Client: Which surface of the target does this antibody cover?

Consultant: The target is 3-deoxy-D-manno-octulosonate 8-phosphate phosphatase from Cystobacterineae. The antibody Fv lies across a helix, the loop that follows it and the neighbouring strands, and reaches a second helix. All structures and outcomes here are computational predictions, and none comes from an assay.

Client: The target sequence is: MNQDLESLKARVARLSVMIFDIDGTLTDGRIFWVPNSGWTQMYSVRDGMGIKRLQEVGIEVAAISGGDSLSAQMRMQSLGLRHVHFGSQDKVAHFEKLLGILNVSAENCGYMGDEVVDLPLLNAVGFSATVPEAPDEVRAQVHYVAQRAAGFGAAREVCEFILKHRTRSAPAT

The starting antibody is: VH: QVQLQESGPGLVKPSQTLSLTCSFSGFSQSAPAIIMGWIRQPSGKGLEWLAHIYGDGEQKYNPSLKSRLTISKDTSKNQVSLKITSVTAADTAVYFCAHIEPGQLYFDYWGQGTLVTVSS VL: DIQMTQSTSSLSASVGDRVTITCRASQSVRNYLNWYQQKPGKAVKLLIYYAKKLQSGVPSRFSGSGSGTDYTLTISSLQQEDFATYFCQQTNNYPFTFGQGTKLEIK

Predicted starting complex, target first:
């Protein structure tokens, strides 16, 4: 862990939004060809369950992706994400638009990404996470490095960490 | 230019099945990613969401009507269809199809509607 | 089910007036709240989505406000073409539900 547990707890307690990169974060980064569908990826149902559990407690889940595949579009629809940006060449610019849409500050947001291109956004959010396969310079700069592999439960692990340590005043019964 | 057009039978007898078709065109998105839905409005009354179908074929139904509703799509024809079984006079309404934005699920384009009357 | 209530069913106003139409949800809809305009014989038109976002091509005299359970549509300077029925809709939870509508009549 890149920070002590009390610092991590404080960061996740402020979260109302969690944002995921798709390729290499929700997937293992491998692609394969499917005739009539094009290049596609594999997703973990465990990651999907983690995302749905965040939504159940009122955390808004979003995605910002440099890619724009049909596979990714269909997966985000199936997960019920309400804020998804595909084909992003400037992830920070789209993040800032999302802050305005949701009327939240950057400290209320988390981001999980896996590459050097993600560093500007990873450094902008209140809680940053990555996968163990990420480059050394990405892993050294985030708050939380997952132990499970990308596309094999890394995002689920981060979701479970957030659920375990988020602040308790909400949701009230 | 986005266009949506409903077609339906106009008149249906009680207990029969009502079948509706929505033809759509002018979207820049891939046809599998397009979400279409059905809404109805009885004369002088409010709007009631009935069903929609996601690009991957997942269907959502209004639970109050779910046992009588079937939504389907034909991507090759750019069509979405709705069937309502065992109709009664309460099913008399204008029926609209609409496009649904995939993320925030607002209904940004609507057809003009088609009147269906259930009468003997 | 989330009930959407528009407490005013009919409203009369003059051209140039500022008009407000209210919508209350039975529980929070977290700004997943849309406003639609319906004119007789015409397709329904989206005005406002996500509580406050103006749809492309909609005149800037229309605006949305509110949060949680209480939302408002405002027309800042009423025009003759604004004679219509206005519906709010929530898309936070299934089933998606609409308010009963507010008919705006221009004197």
């Amino acid at each position: 862990m890149n920070q002590d547990l009390e610092s991590l707890k404080a960061r996740v307690a402020r979260l109302s939004v969690m944002i995921f990169d798709i390729d290499g974060t929700l997937t293992d980064g491998r692609i394969f060809w499917v005739p009539n569908s094009g290049w596609t990826q594999m997703y973990s149902v465990r990651d999907g369950m983690g995302i749905k559990r965040l939504q159940e407690v009122g955390i808004e889940v979003a995605a910002i992706s440099g890619g724009d595949s049909l596979s990714a579009q269909m997966r985000m629809q199936s997960l019920g994400l309400r804020h998804v940006h595909f084909g992003s060449q400037d992830k920070v610019a789209h993040f800032e638009k999302l802050l305005g849409i949701l009327n939240v500050s950057a400290e209320n947001c988390g981001y999980m990404g896996d590459e050097v291109v993600d560093l500007p956004l990873l450094n902008a959010v209140g809680f940053s996470a990555t996968v163990p396969e990420a480059p050394d310079e990405v892993r050294a700069q985030v708050h939380y490095v997952a132990q499970r592999a990308a596309g094999f439960g890394a995002a689920r692990e981060v979701c479970e960490f957030i659920l375990k340590h988020r602040t308790r005043s909400a949701p009230a019964t | 230019q986005v266009q949506l057009q409903e077609s339906g039978p106009g008149l249906v007898k009680p207990s029969q099945t009502l079948s509706l078709t929505c033809s759509f065109s002018g979207f820049s998105q891939s046809a599998p990613a397009i979400i279409m839905g059905w809404i109805r409005q009885p004369s002088g009354k409010g709007l009631e969401w009935l069903a929609h179908i996601y690009g991957d074929g997942e269907q959502k139904y209004n639970p109050s009507l779910k046992s009588r509703l079937t939504i389907s799509k034909d991507t090759s024809k750019n069509q979405v269809s709705l069937k309502i079984t065992s109709v009664t006079a309460a099913d008399t309404a204008v029926y609209f199809c609409a496009h649904i934005e995939p993320g925030q699920l607002y209904f940004d384009y609507w057809g003009q509607g088609t009147l269906v009357t259930v009468s003997s | 089910d989330i009930q959407m209530t528009q407490s005013t069913s009919s409203l009369s106003a003059s051209v140039g007036d500022r008009v407000t139409i209210t919508c209350r949800a039975s529980q929070s809809v977290r700004n997943y709240l849309n406003w639609y305009q319906q004119k007789p014989g015409k397709a329904v038109k989206l005005l406002i989505y996500y509580a406050k976002k103006l749809q492309s091509g909609v005149p800037s005299r229309f605006s949305g406000s509110g949060s949680g359970t209480d939302y408002t549509l405002t027309i800042s300077s009423l025009q003759q073409e604004d004679f219509a029925t206005y519906f709010c809709q929530q898309t936070n939870n299934y089933p998606f539900t609409f308010g009963q509508g507010t008919k705006l009549e221009i004197k």

I number each chain sequentially, with H: for the heavy chain, L: for the light chain and no prefix for target residues. Each variant is compared with the parent sequence, meaning the best design so far. Can you tell me whether L:R30W damages the interface?

Consultant: Yes, predicted binding suffers badly, so the parent sequence stays. L:R30, in CDR-L1, forms a salt bridge with E60 on a target strand. With tryptophan, the antibody has no reliable placement, so its new contacts are unknown. A bulky, neutral ring presumably cannot replace the charge pairing.

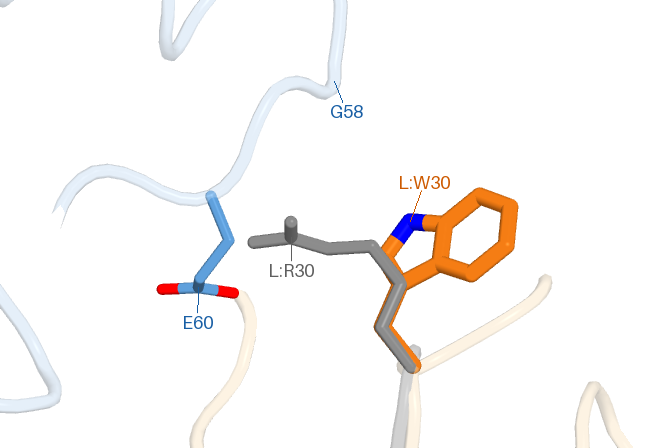
L:R30W laid onto the parent pose, with the old side chain gray, the new one orange and target residues G58 and E60 blue. These views use one predicted model apiece and draw its polar contacts as dashes; only those that persist from model to model count as bonds in the text.

Client: How does H:Y54L alter the way the antibody recognises the target?

Consultant: Predicted recognition improves, and H:Y54L joins the parent sequence. The tyrosine in CDR-H2 rests against Q77 on the target helix, whereas leucine only grazes it. A smaller side chain may sit more easily here, but the contacts do not explain the gain.

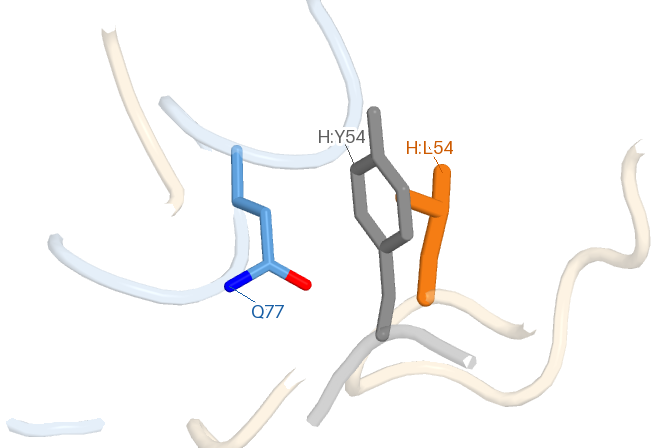
H:Y54L beside target residue Q77.

Client: Does H:G103P weaken or strengthen the antibody's grip?

Consultant: It greatly weakens the modelled grip and is dropped. H:G103, in CDR-H3, hydrogen bonds through its backbone to R82 in the target loop. The proline variant yields no trustworthy bound structure. Proline restricts the backbone and lacks an amide hydrogen, so it may disrupt the way CDR-H3 meets R82.

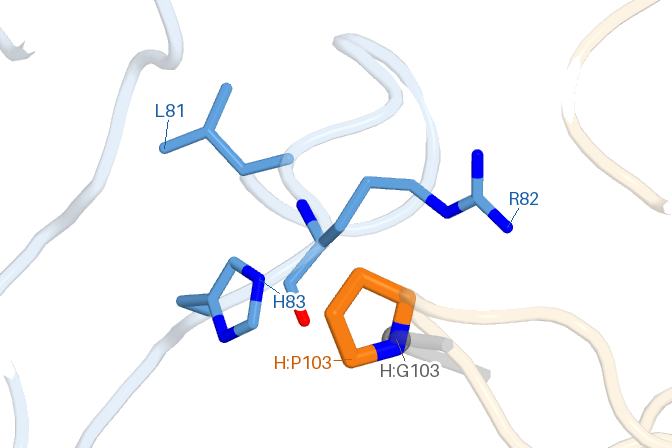
H:G103P laid onto the parent pose, with target residues L81, R82 and H83.

Client: Assess whether H:D56N damages binding.

Consultant: It does; computed binding suffers heavily, and aspartate stays. Both side chains at this CDR-H2 position only skim M74, Q77 and S78. The substitution removes a negative charge while keeping nearly the same shape, so electrostatics or loop conformation could be involved, though the contacts reveal no cause.

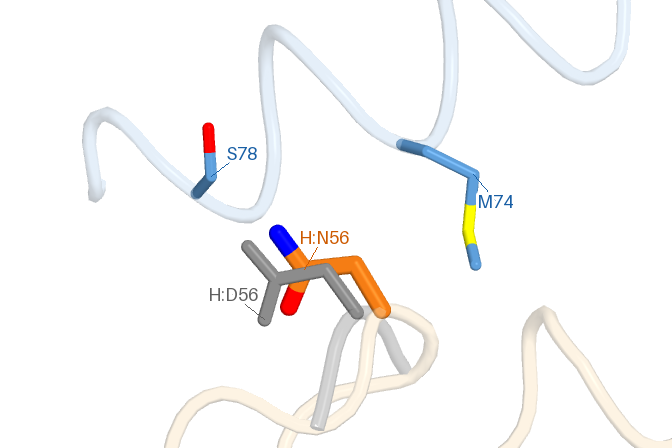
H:D56N near target residues M74 and S78.

Client: Any binding benefit from L:Y32F?

Consultant: None. It is a large predicted liability and is not kept. L:Y32, in CDR-L1, hydrogen bonds to E60 and H83 while lying against R82. With phenylalanine, the arrangement of the complex is uncertain. Since only the hydroxyl is removed, its polar contacts probably matter, and the ring alone seems insufficient.

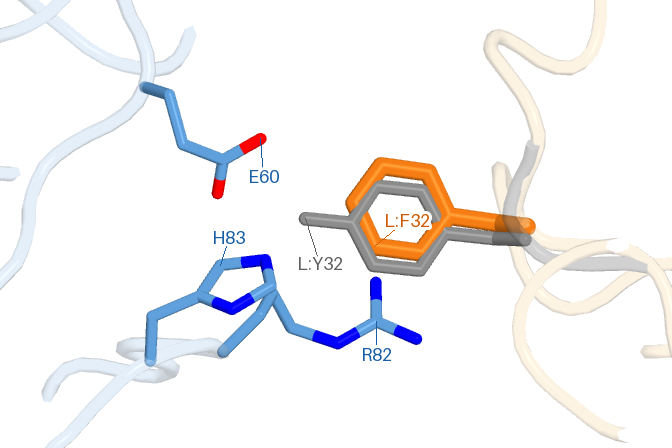
L:Y32F laid onto the parent pose, with target residues E60, R82 and H83.

Client: How does the L:Y50N variant compare with the parent sequence in affinity?

Consultant: It falls short in predicted affinity, so tyrosine remains. In CDR-L2, L:Y50 leans on H83 and on I101 of the second helix, and the shorter asparagine hardly reaches either. H:Q104 gains a backbone-to-backbone hydrogen bond with R82, but that apparently cannot make up for losing a broad ring over this partly hydrophobic patch.

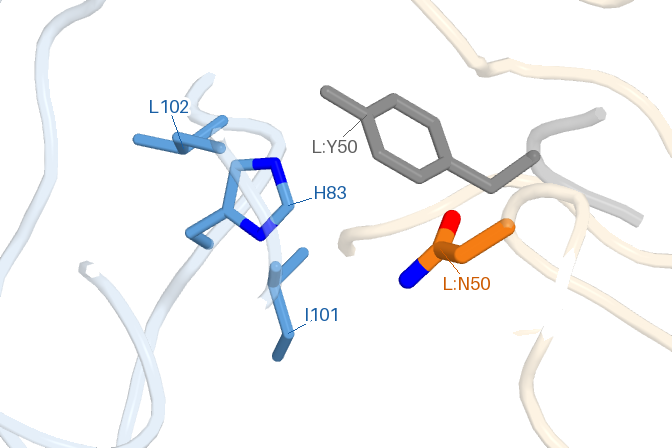
L:Y50N with target residues H83, I101 and L102.

Client: Can you tell me whether L:T91S damages the interface?

Consultant: No, binding is expected to hold at about the same level, and the parent sequence is unchanged. L:T91, in CDR-L3, hydrogen bonds to R82 through both backbone and side chain, while serine keeps only the backbone bond. H:G103 and H:Q104 also lose their backbone bonds to R82. In exchange, L:N92 gains one, H:Q104 settles against R82, and H:P32 meets M74. These shifts plausibly offset each other.

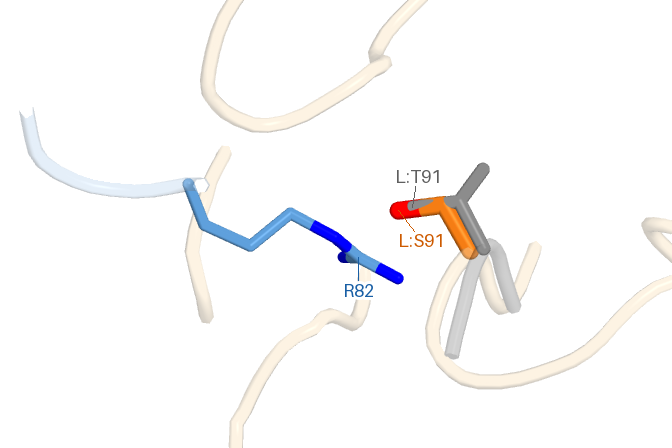
L:T91S beside target residue R82.

Client: How does H:G103Y alter recognition?

Consultant: Modelled recognition improves greatly, and the parent sequence now carries H:G103Y alongside H:Y54L. Glycine offers only its backbone bond to R82. Tyrosine keeps that bond, nestles against M76, Q77, R82, V84 and F86, and hydrogen bonds to the backbone of Q73. The ring appears to fill a largely hydrophobic space between helix and strand, which probably outweighs H:Q104 losing its packing against H83.

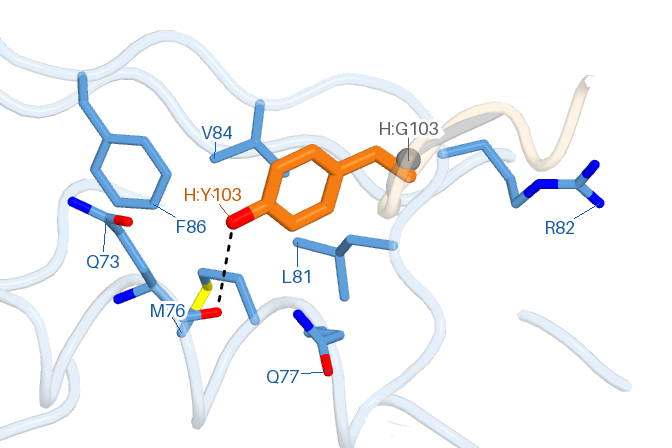
H:G103Y among target residues Q73, M76, Q77, R82, V84 and F86.

Client: Does H:Y103F weaken or strengthen the grip?

Consultant: Neither, the predicted grip is essentially unchanged, and tyrosine stays. Phenylalanine loses the hydrogen bond to Q73 but keeps the same packing partners and the backbone bond to R82, while H:Q104 gains a hydrogen bond to H83. This suggests that the ring does most of the work here, unlike at L:Y32, where the same chemical change is costly.

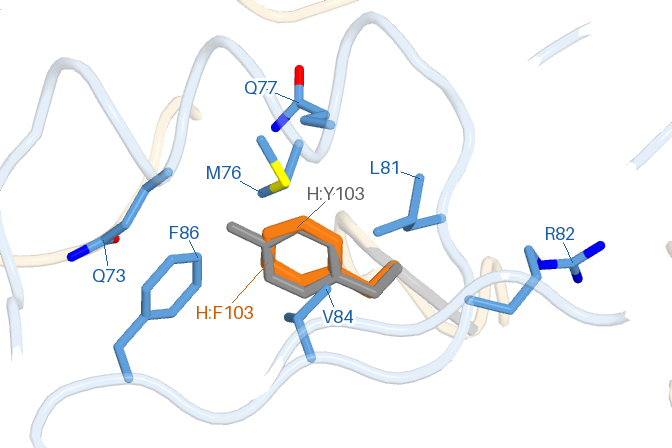
H:Y103F among target residues Q73, M76, Q77, R82, V84 and F86.

Client: Assess whether L:Y32R damages binding.

Consultant: It does; predicted binding suffers, and the variant is set aside. Tyrosine hydrogen bonds to E60 and H83 and lies against E60 and R82. Arginine forms a salt bridge with E60 and still contacts R82, but gives up the H83 bond and brings its positive charge close to that of R82. H:Y103, H:Q104 and L:T91 each lose a hydrogen bond to R82, so repulsion may be unsettling that network.

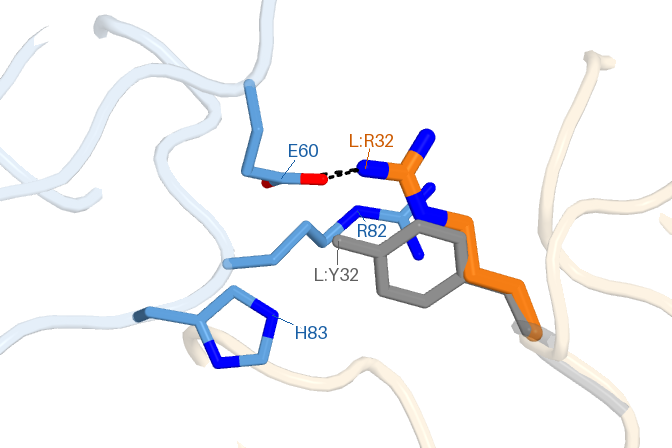
L:Y32R with target residues E60, R82 and H83.

Client: Any binding benefit from H:Y103M?

Consultant: None. It is a severe computed liability, so the parent sequence keeps tyrosine. Methionine retains the backbone bond to R82 and still touches M76, Q77 and V84, but loses the packing against R82 and F86 and the bond to Q73. Phenylalanine manages without that bond, so the likelier cause is that a slim, flexible chain fills the space less well than a flat ring.

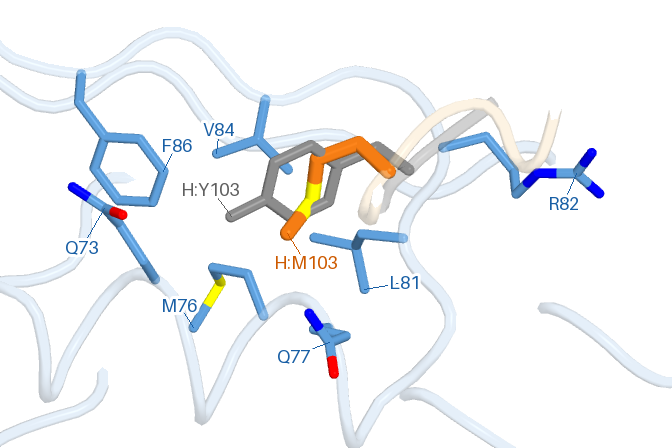
H:Y103M among target residues Q73, M76, Q77, R82, V84 and F86.

Client: How does the H:A33S variant compare with the parent sequence in affinity?

Consultant: It matches it closely in predicted affinity and is not carried forward. Alanine and serine at this CDR-H1 position both make only glancing contact with L70, Q73, M74 and Q77. Neighbouring H:P32 comes to rest on M74, but the added hydroxyl seems to find no useful partner.

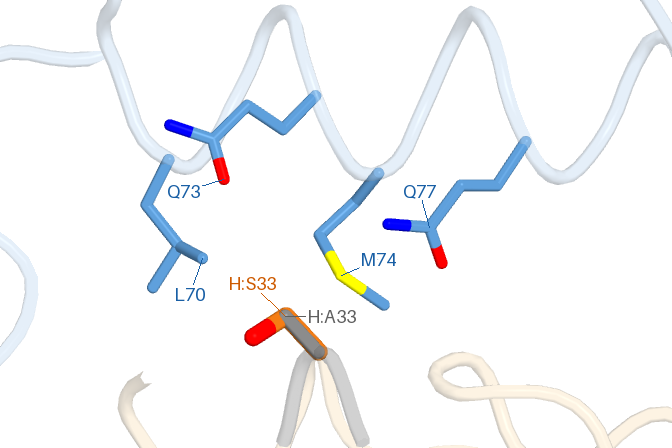
H:A33S near target residues L70, Q73, M74 and Q77.

Client: Can you tell me whether L:R30Q damages the interface?

Consultant: Yes, binding is expected to suffer greatly, and arginine is retained. Glutamine cannot form the salt bridge that arginine makes with E60, and no dependable binding position emerges. Since a flexible polar side chain fares badly here, as bulky tryptophan does, the missing positive charge is the most plausible shared cause.

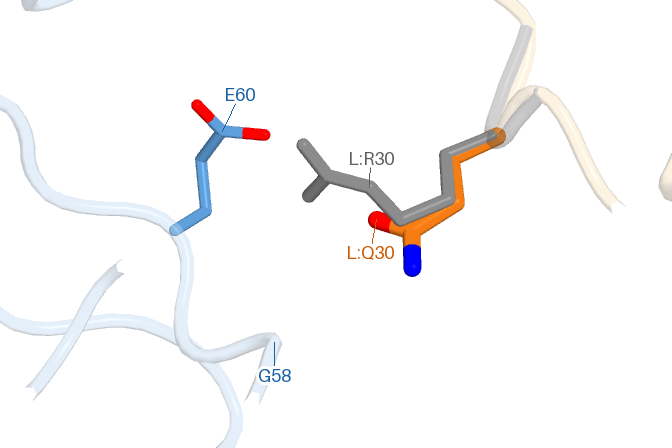
L:R30Q laid onto the parent pose, with target residues G58 and E60.

Client: How does H:G55L alter recognition?

Consultant: Predicted recognition improves, and H:G55L enters the parent sequence. Glycine at this CDR-H2 position makes a backbone hydrogen bond to Q77. Leucine preserves it and lays its side chain across Q73, M74 and Q77. Nearby, H:L54 now presses against Q77, and H:P102 trades its packing on Q77 for a backbone hydrogen bond. Fuller coverage of the helix probably explains the gain, even though L:R30 now lies near the like charge of R82.

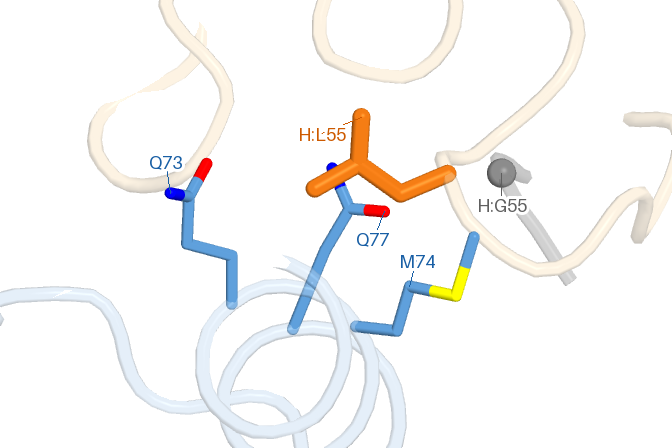
H:G55L with target residues Q73, M74 and Q77.

Client: Which design is best overall?

Consultant: The one combining H:Y54L, H:G55L and H:G103Y. Its predicted binding is far better than that of the starting antibody, and its interface is modelled with confidence.

Its sequence is: VH: QVQLQESGPGLVKPSQTLSLTCSFSGFSQSAPAIIMGWIRQPSGKGLEWLAHILLDGEQKYNPSLKSRLTISKDTSKNQVSLKITSVTAADTAVYFCAHIEPYQLYFDYWGQGTLVTVSS VL: DIQMTQSTSSLSASVGDRVTITCRASQSVRNYLNWYQQKPGKAVKLLIYYAKKLQSGVPSRFSGSGSGTDYTLTISSLQQEDFATYFCQQTNNYPFTFGQGTKLEIK

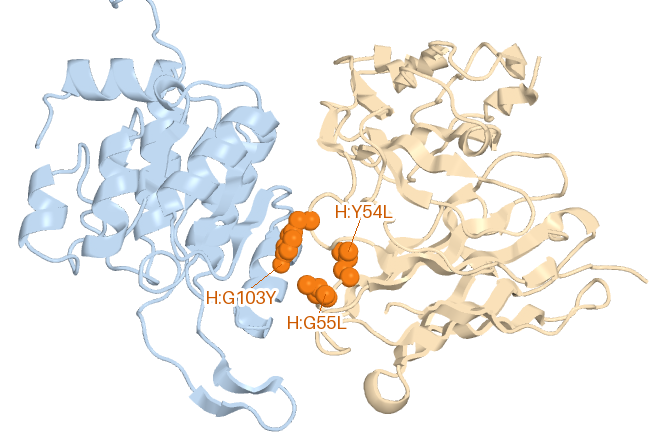
The whole final complex, with the target pale blue, the antibody pale orange and the side chains that differ from the start as orange spheres.

Client: What does this target want from a binder?

Consultant: On the heavy chain, the predictions favor an aromatic ring at H:103, either tyrosine or phenylalanine, against M76, Q77, R82, V84 and F86. They also favor leucines at H:54 and H:55, covering the helix around Q77.

On the light chain, they favor a positively charged arginine at L:30 to pair with E60, a tyrosine at L:32 whose hydroxyl reaches E60 and H83, and a broad tyrosine ring at L:50 over H83, I101 and L102. Both chains converge on R82, surrounding it with packing and hydrogen bonds, many from the backbone. Serine is tolerated at L:91 and H:33 but brings no advantage.

They argue against proline or methionine at H:103, a neutral residue at L:30, asparagine at L:50 and, for unclear reasons, asparagine in place of H:D56. At L:32, they disfavor both removing the hydroxyl and placing a positive charge beside R82.